Scientist: The target is a GNAT family acetyltransferase from Gammaproteobacteria: MIHTPRLLLRQFERPDQPIMTALLGDAEFMAYSPSGAMTTAQAELRFEQLLNAYTLHGTGKLAVIEKSTGQLIGYCGLEAFEYQGEPCVELGYRLARSARGNGYATEASQVVLESAKKAGYSRILALTEHDNVRSKHILARLGFVARETGIFDGMQVQFFEKRW

The starting minibinder is: MRSSFPIFRSREDMERFASSIIRSYKDDPSRLAELFKELFKQTGNREMRELYKELFEEVKRRS

This is the structural model for those sequences.
Amino acid sequence: MIHTPRLLLRQFERPDQPIMTALLGDAEFMAYSPSGAMTTAQAELRFEQLLNAYTLHGTGKLAVIEKSTGQLIGYCGLEAFEYQGEPCVELGYRLARSARGNGYATEASQVVLESAKKAGYSRILALTEHDNVRSKHILARLGFVARETGIFDGMQVQFFEKRW
Amino acid sequence: MRSSFPIFRSREDMERFASSIIRSYKDDPSRLAELFKELFKQTGNREMRELYKELFEEVKRRS
């Protein structure tokens, strides 16, 4: 479990399922994603991935809890994926519409990246939809450098990379 | 940002994930079948087809 001044980051737990699946089914929450809002079955399967990620891969996206309200407002963390035939980790975050504009994505991502450096990661990737200007600014502030563009899951994306 | 499904490095990891889903939903066979159908659709993997068949037979036995 990781603390920031305003946030608690922890692994997902089964009681998070109703809230997290509702967020995954929400079009505003899922803006700039290849799938958009998820169906019930898609959201539940995604929640099972989130719940099992640490057991399967040794890392995963964390539940982001706003301390002032105790509410689960989204996720942030490193998730395993494969890029160009090579295993990698990707930084990803999403926050509820009502929680945006408070600097929370940067706050959560900074502590995740600090934890990753201590754990021995030397390279982190991030992908964002081509037109997602705010996410590009956040990634730049976090020390990510723009790399190639491409198509991922049918969506035009910009790849970013951070190294130590 | 990213919503793709888990990267399985081995058959063992695939089986662990499928088994976790089966264990979590064993008392809701229609929901378990829906989840496994969605998992199958997104992977297309032959080993997942075999796990799906076994799940279906188990669900039918409990009906």

Colleague: All structures here, and all gains, losses and ties in binding, are computational estimates rather than measurements.

Scientist: The first trial gives the binder arginine in place of Ser4, leucine in place of Ile7 and isoleucine in place of Leu35. Is predicted binding up, down or flat?

Colleague: Up, so this becomes the parent sequence, the basis for further replacements. In the binder's opening loop, Ser4 only grazes the target, whereas arginine forms a salt bridge with target Asp153. Leu7 keeps contact with target Phe81 and Glu82 and adds a backbone hydrogen bond to His57. Ile35, in helix 2, still meets target Glu44 and Leu45. The new polar contacts may help, but no replacement is isolated.

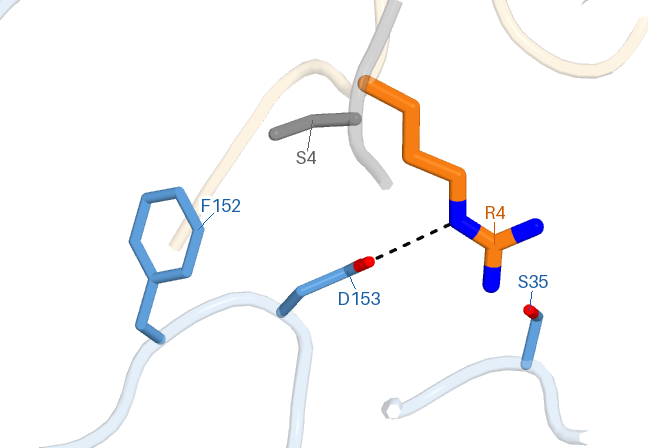
Arginine in place of binder Ser4 near target Phe152 and Asp153, with the old side chain gray, the new one orange and target residues blue. In every panel, a dashed line is a polar contact in that particular model; the text counts only contacts that most of the models share.

Scientist: How does leucine in place of Phe5 stack up against the parent sequence?

Colleague: Roughly level in predicted binding, so it is not adopted. The loop phenylalanine rests against target Leu45 and Gln49, while the smaller leucine reaches only Gln49, and the binder shifts. The ring appears dispensable.

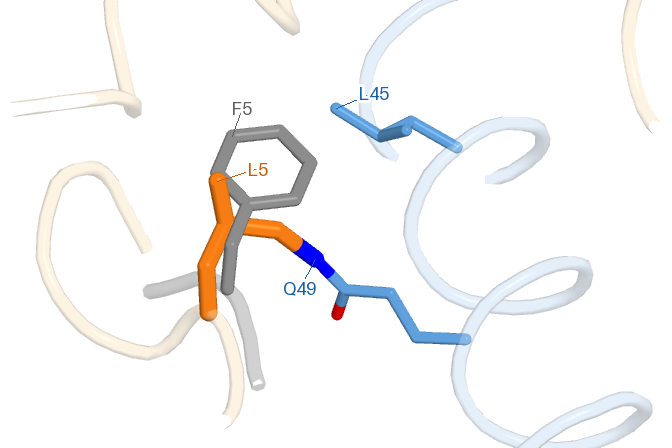
Leucine in place of binder Phe5, with target Leu45 and Gln49.

Scientist: With lysine in place of both Met1 and Arg2, and aspartate in place of Glu38, should the design keep, gain or lose binding?

Colleague: It is expected to lose a great deal, and the parent sequence stays. Beforehand, binder Met1 and Arg2 lie by target Phe152, and Glu38 in helix 2 meets target Ala41, Gln42 and Leu45. Aspartate may be too short for that, but the variant cannot be placed reliably, leaving the cause open.

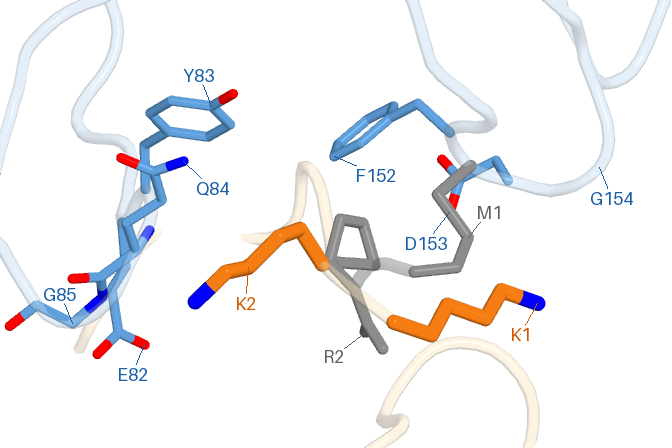
Lysines in place of binder Met1 and Arg2, with target Glu82, Phe152 and Asp153.

Scientist: Are isoleucine in place of Phe8, lysine in place of Arg9 and isoleucine in place of Phe36 tolerated?

Colleague: Yes, and predicted affinity even improves, so all are carried forward. The binder shifts, and Ile8 in its loop settles against target Leu56, which phenylalanine only brushes. Lys9 loses arginine's hydrogen bond to that leucine's backbone, and binder position 36 makes no lasting contact either way. A closer hydrophobic fit may outweigh the lost bond.

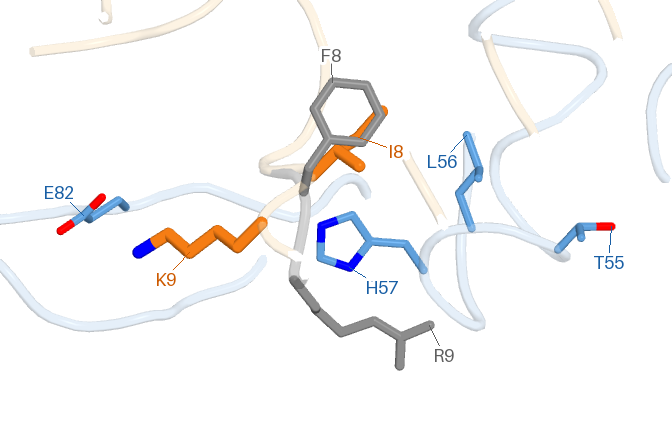
Isoleucine in place of binder Phe8 and lysine in place of Arg9, with target Leu56 and His57.

Scientist: Is it a poorer binder with isoleucine in place of Arg16 and lysine in place of both Glu34 and Ile35?

Colleague: Yes, far poorer by prediction, and it is discarded. In the parent sequence, Arg16 and Glu34 only skim the target, while Ile35 lies against target Glu44 and Leu45. A charge beside that leucine could be costly, though the variant has no dependable bound structure to show it.

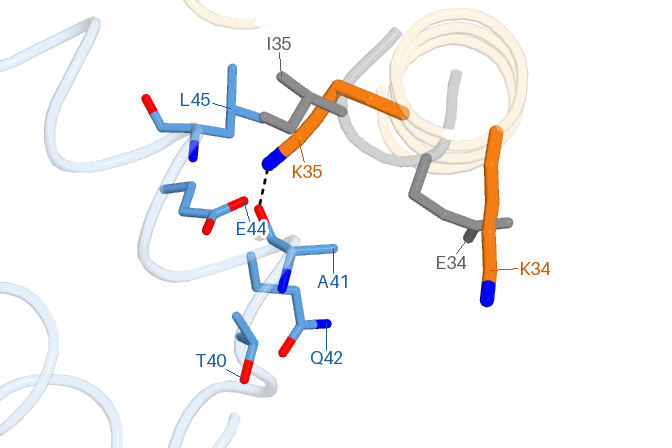
Lysines in place of binder Glu34 and Ile35, with target Ala41, Glu44 and Leu45.

Scientist: Up, down or flat after threonine in place of both Ile21 and Tyr25, and valine in place of Leu39?

Colleague: Predicted binding is sharply down, so none is kept. In helix 1 of the parent sequence, Ile21 touches target Glu48, and Tyr25 hydrogen-bonds to target Gln17 and Glu48. Binder Leu39, in helix 2, covers target Leu45. The smaller side chains plausibly leave gaps, and no trustworthy placement emerges.

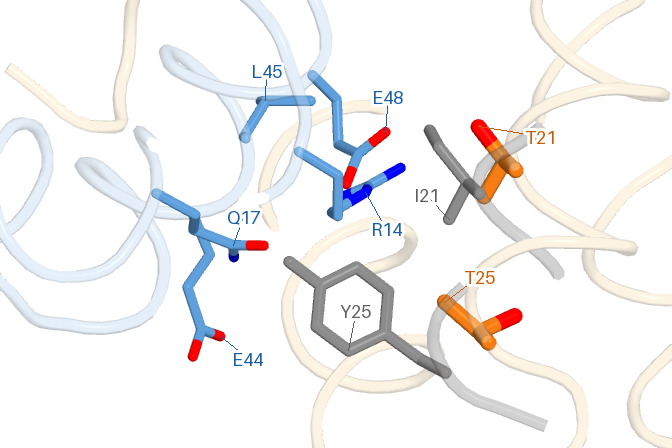
Threonines in place of binder Ile21 and Tyr25, overlaid on the earlier pose, with target Gln17, Glu44 and Glu48.

Scientist: How does leucine in place of Phe5, together with isoleucine in place of Arg16, compare with the parent sequence?

Colleague: Ahead in predicted binding, and both are adopted. Ile16 in helix 1 nestles against target Thr55 and Leu56, which arginine hardly reaches, and Leu5 retains target Gln49. The binder's loop gains contact with target Glu79 and Ala80, though its Tyr25 releases target Glu48. A nonpolar residue should suit the Leu56 patch, but leucine's earlier neutral result comes from a different parent sequence, so Ile16 cannot take sole credit.

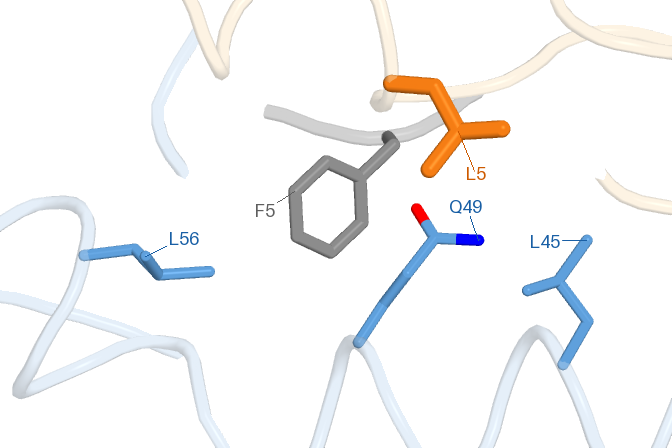
Leucine in place of binder Phe5, with target Leu45, Gln49 and Leu56.

Scientist: Is binding kept, gained or lost with leucine in place of Glu38 and methionine in place of Leu39?

Colleague: Much is likely to be lost, so the parent sequence stands. Met39 still touches target Leu45, but Leu38 lacks glutamate's contact with it, and binder Gln42 lets go too. Helix 2 seems to enclose that leucine less well, despite being more hydrophobic.

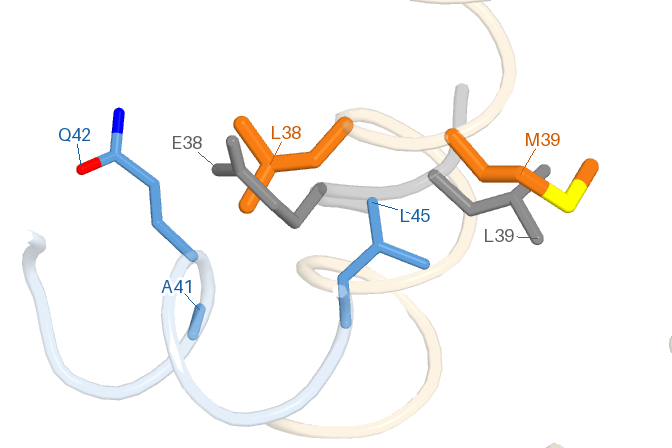
Leucine in place of binder Glu38 and methionine in place of Leu39, with target Ala41, Gln42 and Leu45.

Scientist: Is glutamate in place of the binder's Gln42 tolerated?

Colleague: No, computed affinity drops, and glutamine stays. Both side chains sit against target Leu45, so the contacts do not explain it. A charge may be less welcome beside that nonpolar residue than a neutral amide.

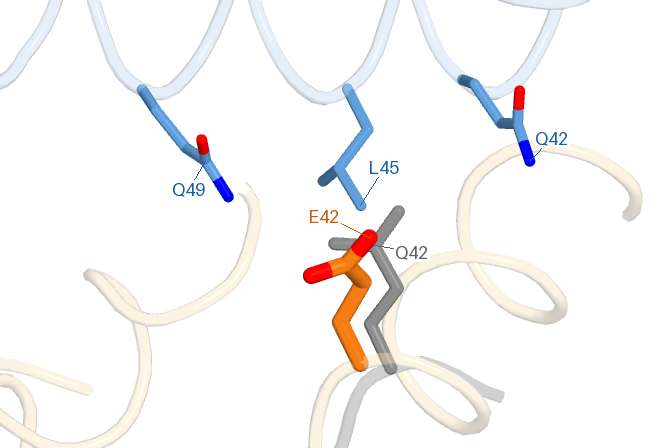
Glutamate in place of binder Gln42, with target Gln42, Leu45 and Gln49.

Scientist: Does glycine in place of Ser24 make a poorer binder?

Colleague: No, it is predicted to be a better one, and becomes the parent sequence. Serine's hydrogen bond from helix 1 to target Arg14 disappears, but the backbone of binder Ser20 now bonds to that arginine. Removing the side chain may let the arginine approach the helix.

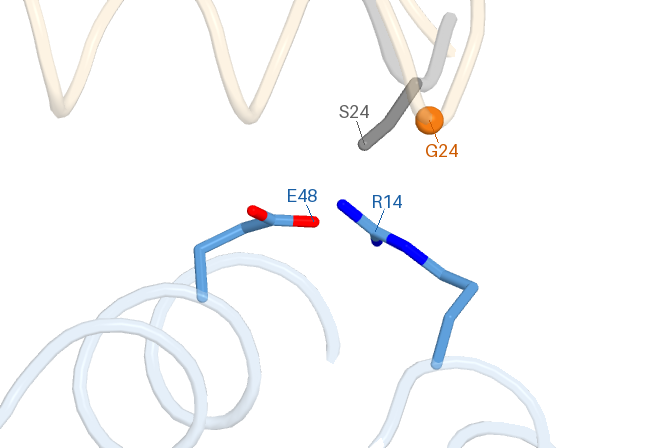
Glycine in place of binder Ser24, with target Arg14 and Glu48.

Scientist: The next trial has alanine in place of Leu39, arginine in place of Gly44 and leucine in place of Ser63. Up, down or flat?

Colleague: Far down in modelled binding, so all are dropped. Ala39 still meets target Leu45 but offers less nonpolar surface. Binder positions 44 and 63 stay off the interface, while Arg4 loses its bonds to target Glu79 and Ala80.

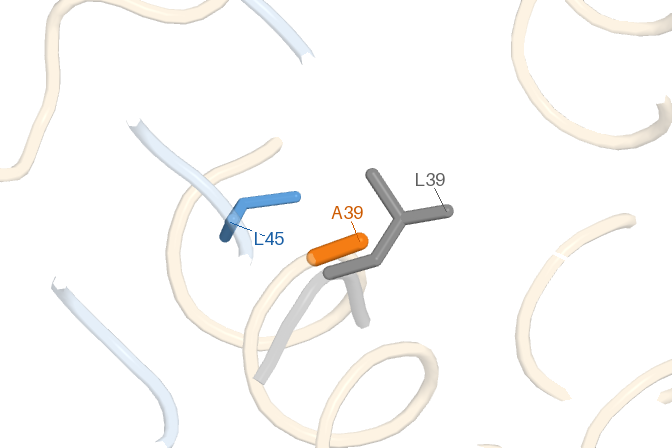
Alanine in place of binder Leu39, with target Leu45.

Scientist: How do tyrosine in place of Phe17, glutamine in place of Glu38 and tyrosine in place of binder Gln42 stack up?

Colleague: Far behind on predicted binding, leaving the parent sequence unchanged. Tyr17 in helix 1 loses phenylalanine's contact with target Leu45, and Tyr42 only grazes that leucine, while Gln38 keeps glutamate's partners. Poorer coverage of Leu45 is again a plausible cause.

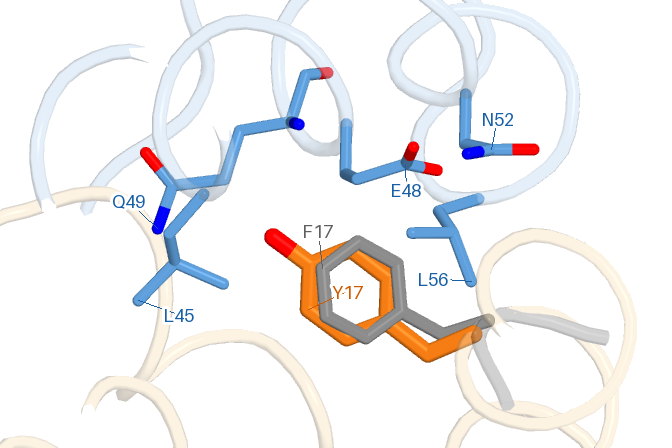
Tyrosine in place of binder Phe17, with target Leu45, Glu48, Gln49 and Leu56.

Scientist: With isoleucine in place of Arg2, glycine in place of Asp13 and lysine in place of Gly44, does it keep, gain or lose binding?

Colleague: It is likely to keep it, and the parent sequence stays. Ile2 trades a backbone hydrogen bond to target Asp153 for hydrophobic contact with Phe81, Leu127 and Phe152. Binder Gly13 largely gives up target Leu56, and Lys44 finds no partner. Gains and losses may cancel.

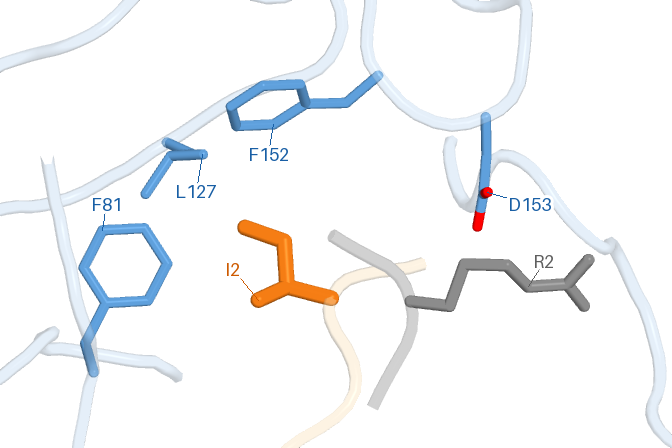
Isoleucine in place of binder Arg2, with target Phe81, Leu127, Phe152 and Asp153.

Scientist: Are threonine in place of Ser10 and lysine in place of Ser30 tolerated?

Colleague: Yes, with predicted affinity about unchanged, though neither is adopted. These binder positions, in the loop and helix 2, have no persistent target contact before or after.

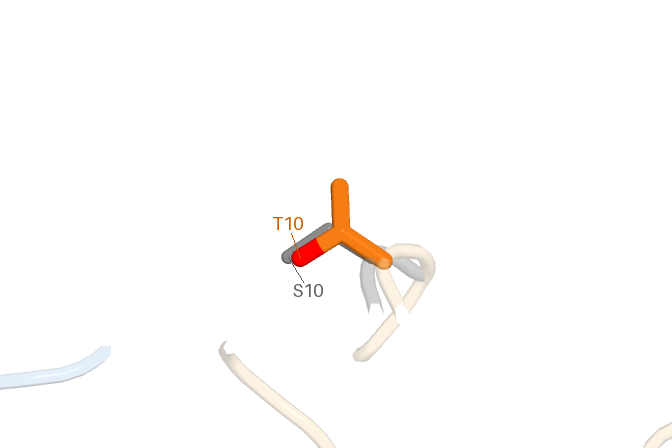
Threonine in place of binder Ser10, with no target residue close enough to draw.

Scientist: Is the variant with arginine in place of Pro29 a poorer binder?

Colleague: No, it is modelled as about equivalent, and proline remains. Neither residue engages the target from this spot in helix 2.

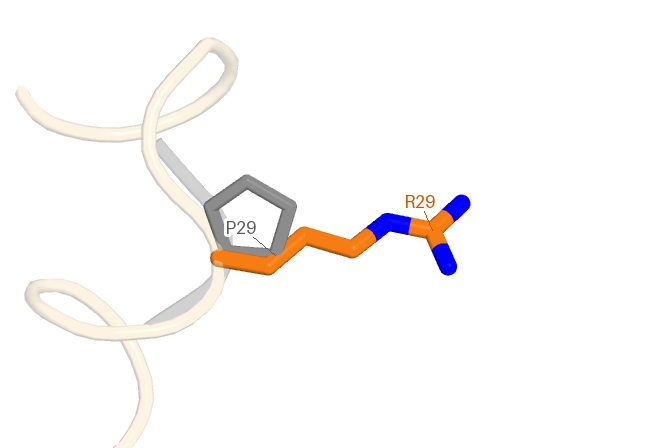
Arginine in place of binder Pro29, with no target residue nearby.

Scientist: Up, down or flat with isoleucine in place of Asp13 and glutamate in place of Gly24?

Colleague: Predicted binding is steeply down, so both are rejected. Ile13 keeps target Leu56 and adds His57, and Glu24 forms a salt bridge with target Arg14, so local contacts do not explain the fall. Binder Arg4, however, loses target Glu79 and Ala80, suggesting a cost elsewhere.

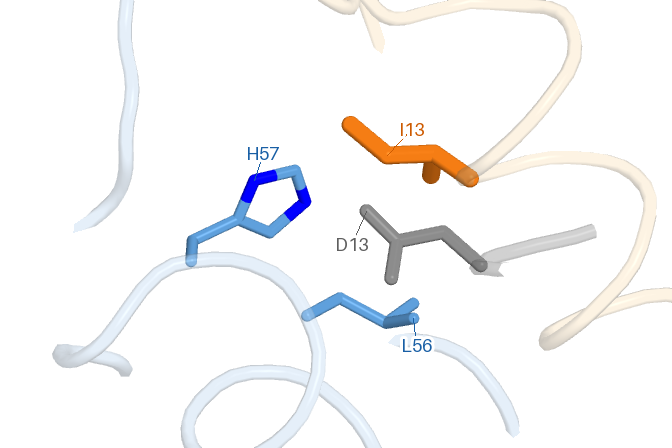
Isoleucine in place of binder Asp13, with target Leu56 and His57.

Scientist: How do alanine in place of Leu39 and leucine in place of Ser63 compare with the parent sequence?

Colleague: Far behind in computed binding, even without binder Arg44, and neither is kept. Ala39 still touches target Leu45, while binder Arg4 loses its salt bridge to target Glu90. Since position 63 is off the interface, shrinking Leu39 is the likelier cause, though it is not tested alone.

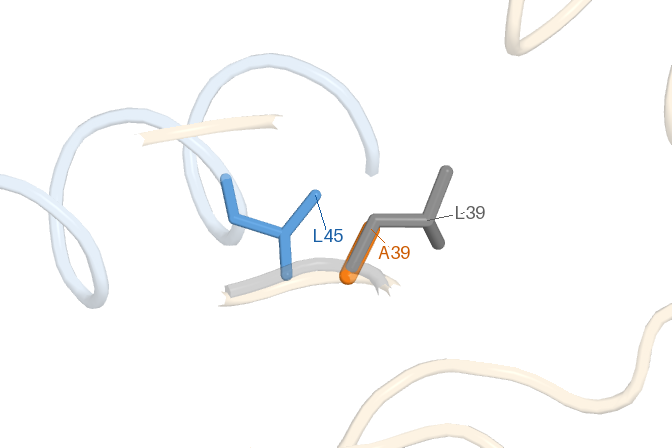
Alanine in place of binder Leu39, beside target Leu45.

Scientist: Which design comes out best overall?

Colleague: The one carrying Arg4, Leu5, Leu7, Ile8, Lys9, Ile16, Gly24, Ile35 and Ile36. It has a confidently modelled interface and is predicted to bind far better than the start: MRSRLPLIKSREDMEIFASSIIRGYKDDPSRLAEIIKELFKQTGNREMRELYKELFEEVKRRS

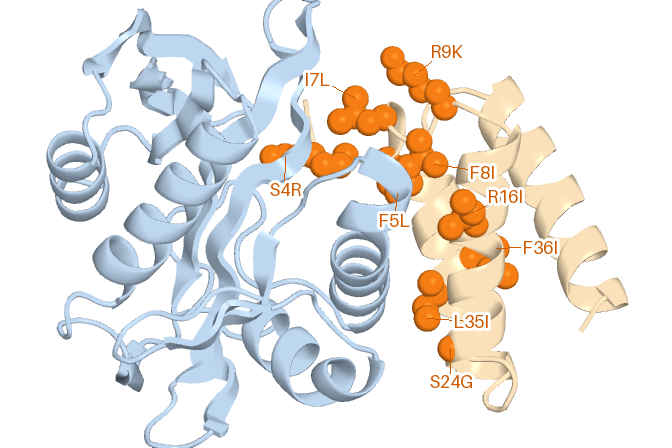
The final complex, with the target pale blue, the binder pale orange and side chains differing from the start as orange spheres.

Scientist: What does this target want from a binder?

Colleague: The predictions favor close cover of two target leucines. Leu45 is surrounded by binder Phe17, Ile35, Leu39, the long Glu38 and a neutral Gln42. Leu56 takes nonpolar binder Ile8, Ile16 and Phe17.

Around these patches, they favor polar partners: binder Arg4 for target Glu79 and Glu90, binder Arg31 for target Glu44, binder Tyr25 for target Gln17, and binder Ser20 for target Arg14, Glu48 and Asn52, with glycine nearby at binder position 24.

They disfavor glutamate at binder position 42. Less certainly, because the replacements come in groups, they argue against shrinking Ile21, Tyr25, Glu38 or Leu39, charging positions 24 or 35, and adding a hydroxyl to Phe17.